Comparing minibinder designs against a bacterial CBS domain-containing protein

The target is a bacterial CBS domain-containing protein: MQTIREVMTPDVQTISPQETIQRAAQMMDDLNVGAIPVCDGDKLVGMITDRDITVRSVAAGQTPDQTFVGDVMSTDVRTCYSNQDIDEVLNTMGDVQIRRVPVIDEQSQQLVGIVSLGDIATKTHGAAEEALDEISSPSEPDRTETRH

The starting minibinder is: SREAMRRYGRKLNFILNAIRDIKAYYERNPGFTREEYERLVNPHSQLIRRLVEKNGQDWEAVKKRIEAILQ

Every structure and outcome here is a computed prediction, and none has been tested in the lab.

The first design changes the binder's lysine 11 to glutamine and histidine 44 to tryptophan. Lys11 rests on the target's Leu90 and hydrogen-bonds to its Asn91, while His44 lies against target Leu117 and Ala121. Given these mutations, the design is expected to bind far worse than the starting sequence, which remains the template, the best design so far and the basis for the next. No reliable binding pose emerges. Glutamine may lack lysine's reach, or tryptophan may be too bulky.

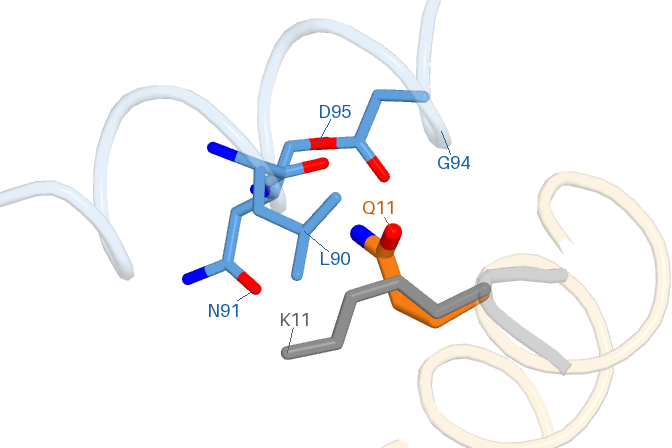
Lysine 11 to glutamine, overlaid on the template's pose, with the old side chain gray, the new one orange, and target Leu90, Asn91, Gly94 and Asp95 blue. Here and below, any dashes link polar atoms that lie close in one sampled model; the text follows the consensus of the predictions, so the two can differ.

Next come isoleucine 15 to lysine and tyrosine 26 to isoleucine, both in the binder's first helix. Ile15 grazes the target's Leu117, and Tyr26 its Glu140. Here's the takeaway: predicted binding deteriorates sharply. The binder cannot be placed with confidence, possibly because a charge now sits beside the target's nonpolar Leu117, though losing the tyrosine could also matter.

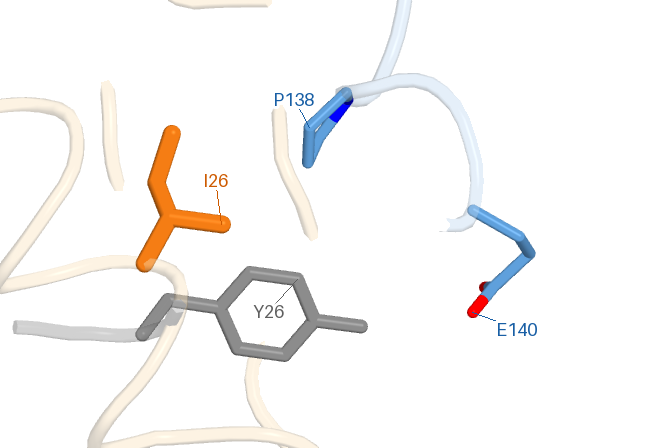
Tyrosine 26 to isoleucine, overlaid on the template's pose near target Pro138 and Glu140.

The third design takes lysine 11 to glutamate and leucine 47 to phenylalanine. Both original residues touch the target's Leu90, with Lys11 also reaching its Asn91 and Leu47 its Ala121. This variant's modelled affinity decreases steeply, and its pose is uncertain. Glutamate may be repelled by a target helix that carries Asp87 and Asp95, and phenylalanine may crowd the space that leucine fills.

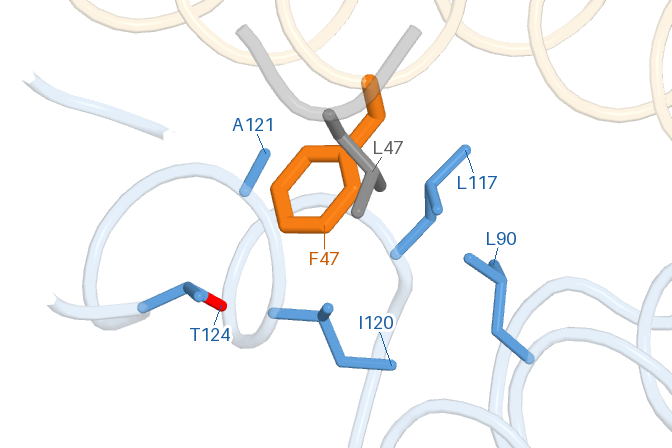
Leucine 47 to phenylalanine, with target Leu90, Leu117, Ile120 and Ala121.

The fourth design changes tyrosine 25 to aspartate and serine 45 to threonine. Tyr25 has no lasting contact with the target, and Ser45 only brushes target Ile135. Binding with this pair is predicted to improve, and the design becomes the template. Neither new residue touches the target consistently, so the contacts do not explain the gain.

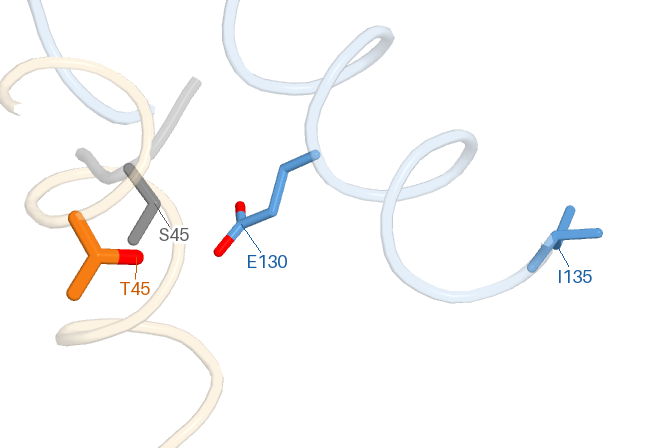
Serine 45 to threonine, with target Glu130 and Ile135.

The next mutations are phenylalanine 14 to leucine and proline 43 to alanine. Phe14 sits among the target's Met93, Gly94, Gln97, Ile98, Arg99 and Leu117, while Pro43, in the binder's second helix, meets target Ala121 and Thr122. With these changes, the binder is predicted to hold the target much more tightly, and both carry forward into the template.

Leu14 keeps the old neighbors except target Gly94 and Ile98, and Ala43 touches what proline did. The pose shifts: binder Arg10 trades its salt bridge to target Asp95 for hydrogen bonds to the backbone of that residue and Gly94, and binder Leu47 leaves target Leu90. The smaller leucine may seat more easily, and alanine may steady the helix by supplying the backbone hydrogen-bond donor that proline lacks. Their contributions cannot be separated here.

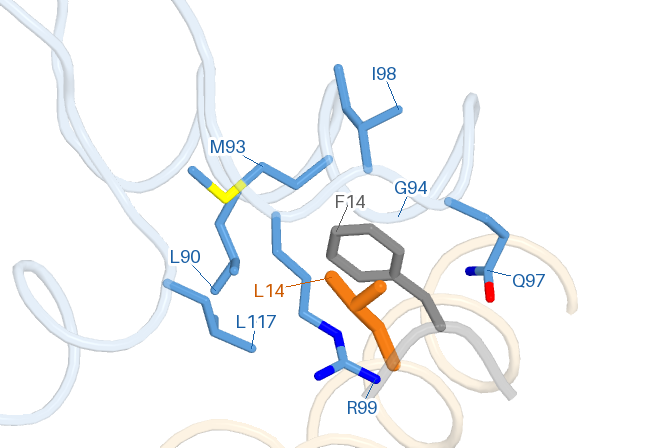
Phenylalanine 14 to leucine, among target Met93, Gly94, Gln97, Ile98, Arg99 and Leu117.

The sixth design returns leucine 14 to phenylalanine and changes alanine 18 to glutamate. Leu14 touches target Met93, Gln97, Arg99 and Leu117, and Ala18 just reaches the last two. A note on this pair: computed binding goes down. Phe14 regains its wider footprint, and Glu18 lies against target Leu117 and forms a salt bridge with Arg99. Binder Arg10 recovers its bridge to target Asp95 but loses its hydrogen bonds to the target's backbone. The ring may prevent the fit that allows those bonds, a reminder that added contacts can come at a price.

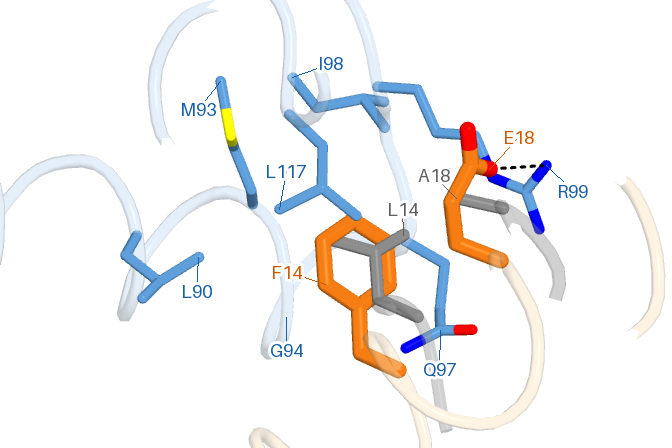
Leucine 14 to phenylalanine and alanine 18 to glutamate, with target Met93, Gln97, Arg99 and Leu117.

Another design pairs asparagine 17 to phenylalanine with threonine 45 to valine. Asn17 skims the target's Arg99, and Thr45 has no regular partner. Given these mutations, the design is expected to roughly equal the template in binding, so the template stays. The pose shifts, yet Phe17 only grazes target Gln97 and Arg99, and Val45 target Ile135. Probably too little nonpolar surface is buried to help.

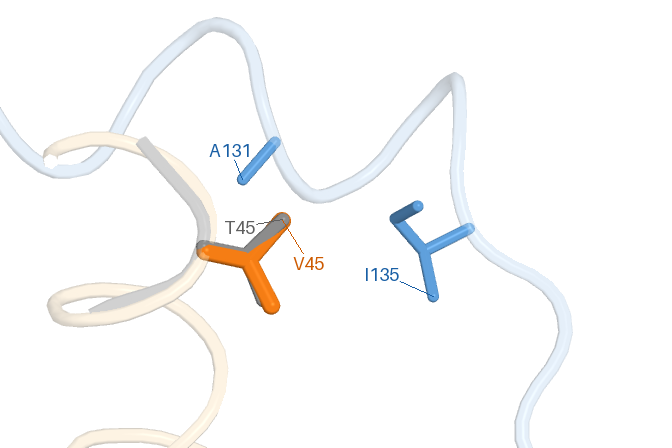
Threonine 45 to valine, with target Ala131 and Ile135.

The eighth design changes arginine 10 to glutamine and leucine 47 to aspartate. Arg10 hydrogen-bonds with the target at Gly94, Asp95 and Gln97, and Leu47 nestles against its Ile120 and Ala121. The takeaway here is that modelled binding deteriorates badly. No dependable pose is found. Pressing a charged aspartate into a nonpolar patch is a likely cost, since it must shed water without gaining a partner, and the shorter glutamine may add to the loss.

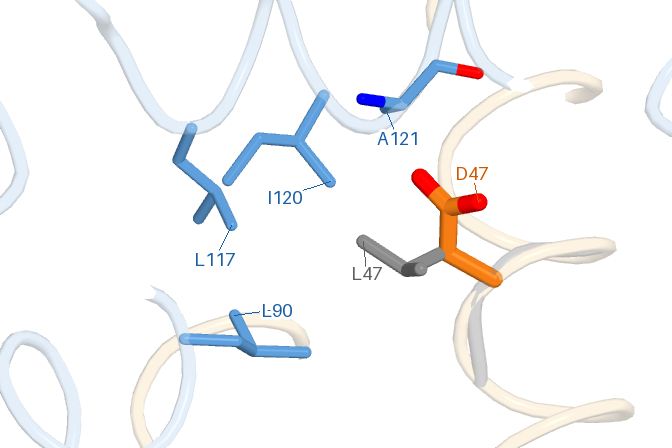
Leucine 47 to aspartate, overlaid on the template's pose beside target Leu90, Leu117, Ile120 and Ala121.

In the binder's second helix, the next design takes asparagine 42 to phenylalanine and lysine 54 to tyrosine. Asn42 lightly touches target Ala131, and Lys54 forms a salt bridge with target Asp87. The variant's predicted affinity is about maintained, leaving the template unchanged. Phe42 settles onto the target's Ala128, Ala131 and Leu132, while Tyr54 finds no stable partner. The new packing may offset the lost bridge, or neither may matter much.

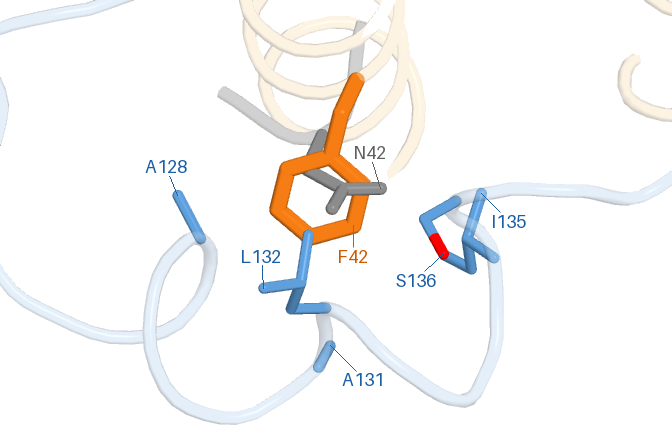
Asparagine 42 to phenylalanine, with target Ala128, Ala131 and Leu132.

The tenth design changes lysine 11 to valine and histidine 44 to phenylalanine. In the template, Lys11 still meets target Leu90 and Asn91, and His44 target Leu117 and Ala121. Computed binding with these mutations holds, and the template is kept. In a shifted pose, Val11 retains target Leu90 without the hydrogen bond, and Phe44 adds target Gly118 to histidine's contacts. Binder Arg10 swaps its bonds to the backbone of target Gly94 and Asp95 for the salt bridge, so those bonds seem dispensable here. Suitably sized packing may matter more than polarity at positions 11 and 44.

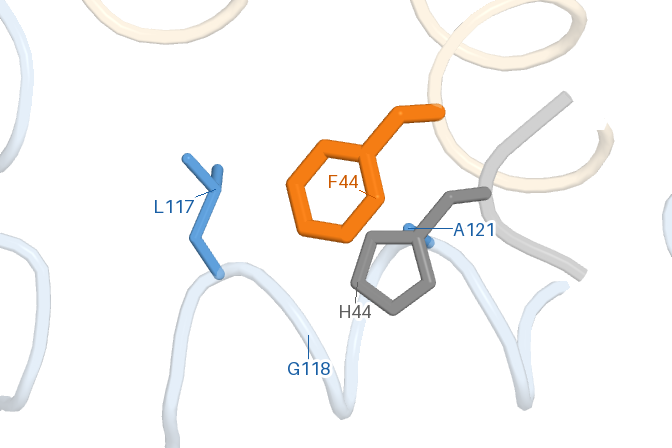
Histidine 44 to phenylalanine, with target Leu117, Gly118 and Ala121.

Next are asparagine 17 to glutamine and alanine 68 to arginine. Asn17 makes glancing contact with target Arg99, while Ala68, in the binder's third helix, has no steady contact. With this pair, the modelled binder appears to bind about as tightly, and neither mutation is kept. Gln17 still only skims that arginine and Arg68 engages nothing on the target, suggesting that both positions are peripheral.

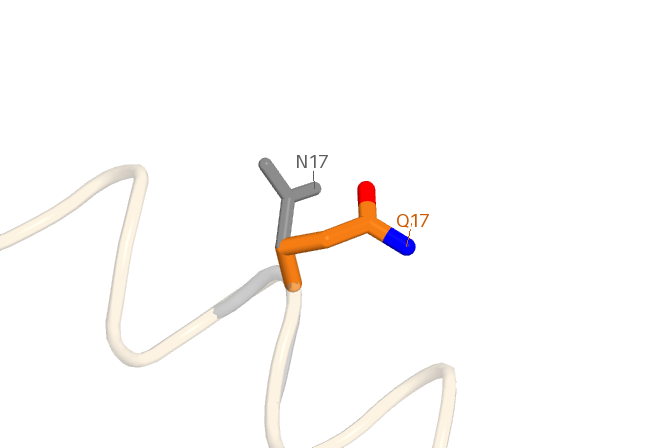
Asparagine 17 to glutamine, with the template overlaid on the new pose and no target residue near enough to draw.

The twelfth design changes arginine 7 to lysine and arginine 34 to lysine. Arg7 leans on the target's Asn91 and pairs with its Asp95, and Arg34 rests on its Glu140. A note on these swaps: predicted binding stays put, as does the template. Lys7 preserves the salt bridge, while Lys34 hardly reaches the glutamate. Either positive side chain seems to serve near these acidic residues.

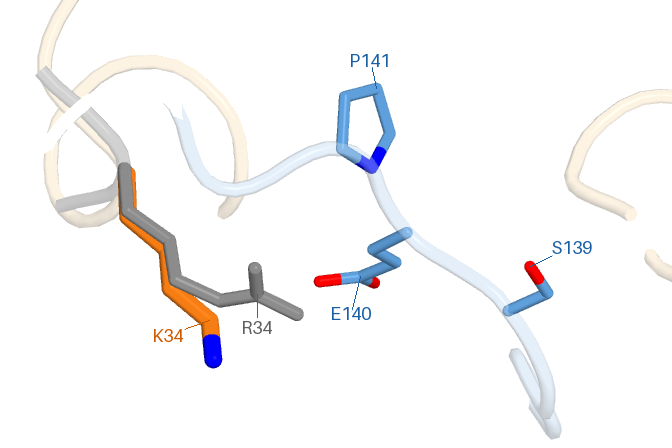
Arginine 34 to lysine, with target Ser139, Glu140 and Pro141.

The following design takes isoleucine 15 to glutamate and threonine 45 to alanine. In this template Ile15 presses against target Leu117, while Thr45 makes no consistent contact. Given these mutations, the design is expected to fall far short of the template in binding. There is no trustworthy pose to inspect. Designs with either charge at position 15 fare poorly, which suggests that it needs a nonpolar side chain, although each carries a second mutation.

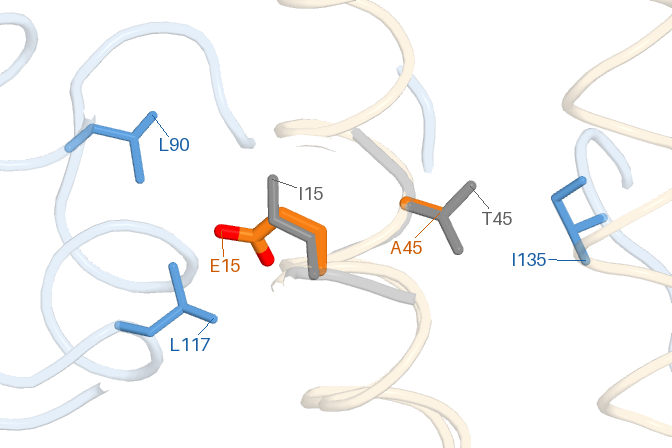
Isoleucine 15 to glutamate and threonine 45 to alanine, overlaid on the template's pose with target Leu90, Leu117 and Ile135.

The fourteenth design combines leucine 40 to glutamate with alanine 68 to arginine. Leu40 brushes target Thr122, and Ala68 has no regular target partner. Binding with this pair is predicted to hold, and the template stands. The pose moves, but Glu40 keeps the same faint contact and Arg68 gains none. Position 40 probably tolerates a charge because it lies at the rim, within reach of water.

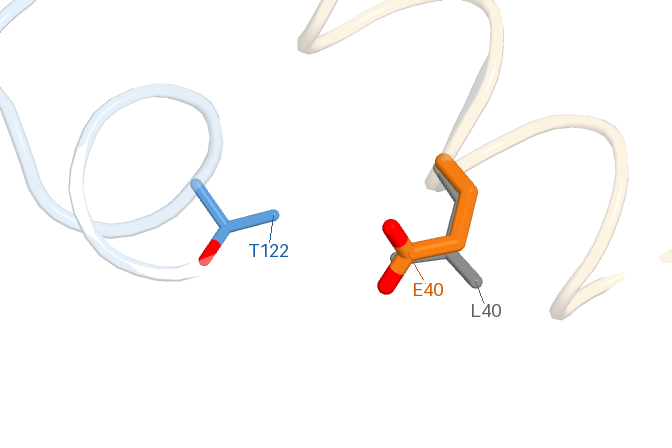
Leucine 40 to glutamate, with target Thr122.

Then come alanine 18 to glutamate and glutamine 46 to asparagine. Ala18 grazes target Arg99 and Leu117, and Gln46 lies on target Ala127. The variant's computed affinity is roughly maintained, so it does not replace the template. Glu18 again bridges to target Arg99, and Asn46 hydrogen-bonds to the target's backbone at Gly126, Ala127 and Glu129. Binder Asn42 also bonds to that loop, while binder His44 loses target Leu117. The new polar bonds may do little more than replace bonds to water. Glu18 being tolerated here also points toward Phe14 as the sixth design's liability.

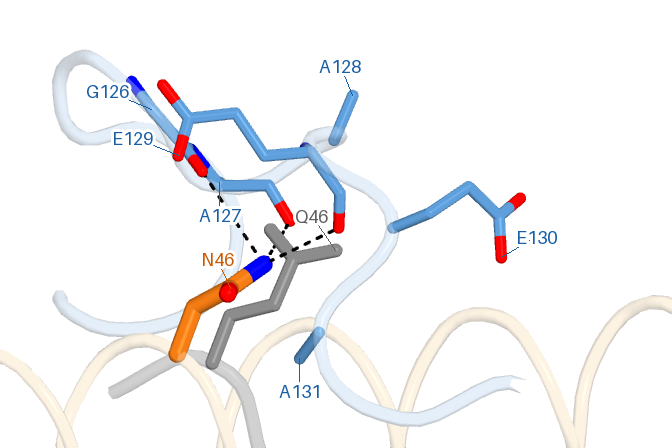
Glutamine 46 to asparagine, with target residues Gly126 through Ala131.

The sixteenth design changes arginine 10 to lysine and aspartate 21 to serine. Arg10 bonds with target Gly94, Asp95 and Gln97, and Asp21 forms a salt bridge with target Arg99. Modelled binding with these mutations holds, and the template remains. In a shifted pose, Lys10 keeps the packing against target Gly94 and the backbone hydrogen bond with Gln97, while Ser21 hydrogen-bonds to target Arg99. These lighter contacts appear sufficient.

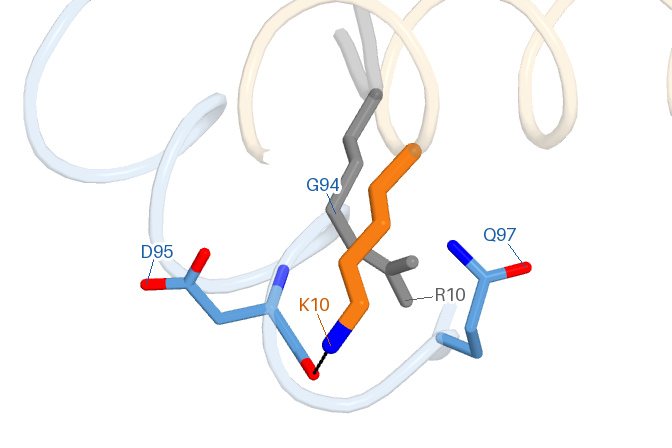
Arginine 10 to lysine, with target Gly94, Asp95 and Gln97.

The best design overall is the fifth, with a confidently modelled interface and far better predicted binding than the start. It carries phenylalanine 14 to leucine, tyrosine 25 to aspartate, proline 43 to alanine and serine 45 to threonine.

Its sequence is: SREAMRRYGRKLNLILNAIRDIKADYERNPGFTREEYERLVNAHTQLIRRLVEKNGQDWEAVKKRIEAILQ

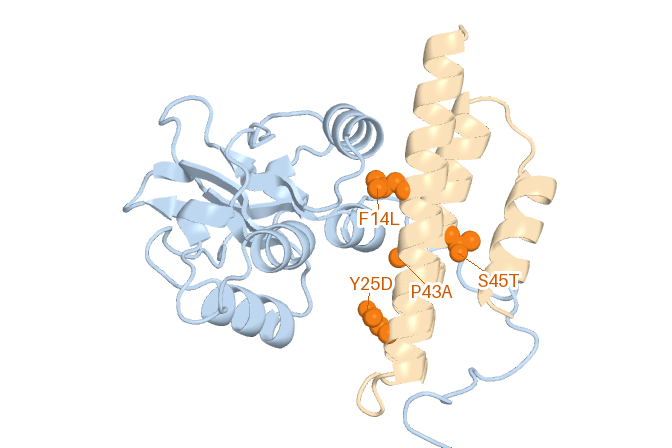
The whole final complex, with the target pale blue, the binder pale orange and the side chains that differ from the start as orange spheres.

For this target, the predictions favor a closely fitted, largely nonpolar center. The binder's Leu14, Ile15, Ala43 and Leu47 cover the target's Met93, Leu117, Ile120, Ala121 and Thr122, joined by histidine or phenylalanine at binder position 44 and by lysine or valine at position 11, over target Leu90. Around this center, they favor arginine or lysine at binder positions 7 and 10, near target Gly94 and Asp95, and a hydrogen-bond acceptor at position 21 for target Arg99. Binder Arg49 and Lys54 add salt bridges to target Glu134 and Asp87, though the latter bridge looks replaceable.

Because the mutations come in pairs, the warnings are inferences. The predictions disfavor a charge at binder position 15, aspartate or phenylalanine at 47, glutamate or glutamine at 11, tryptophan at 44, phenylalanine at 14 and proline at 43. Extra contacts along the target's loops bring no clear predicted gain, so the fit of the center comes first.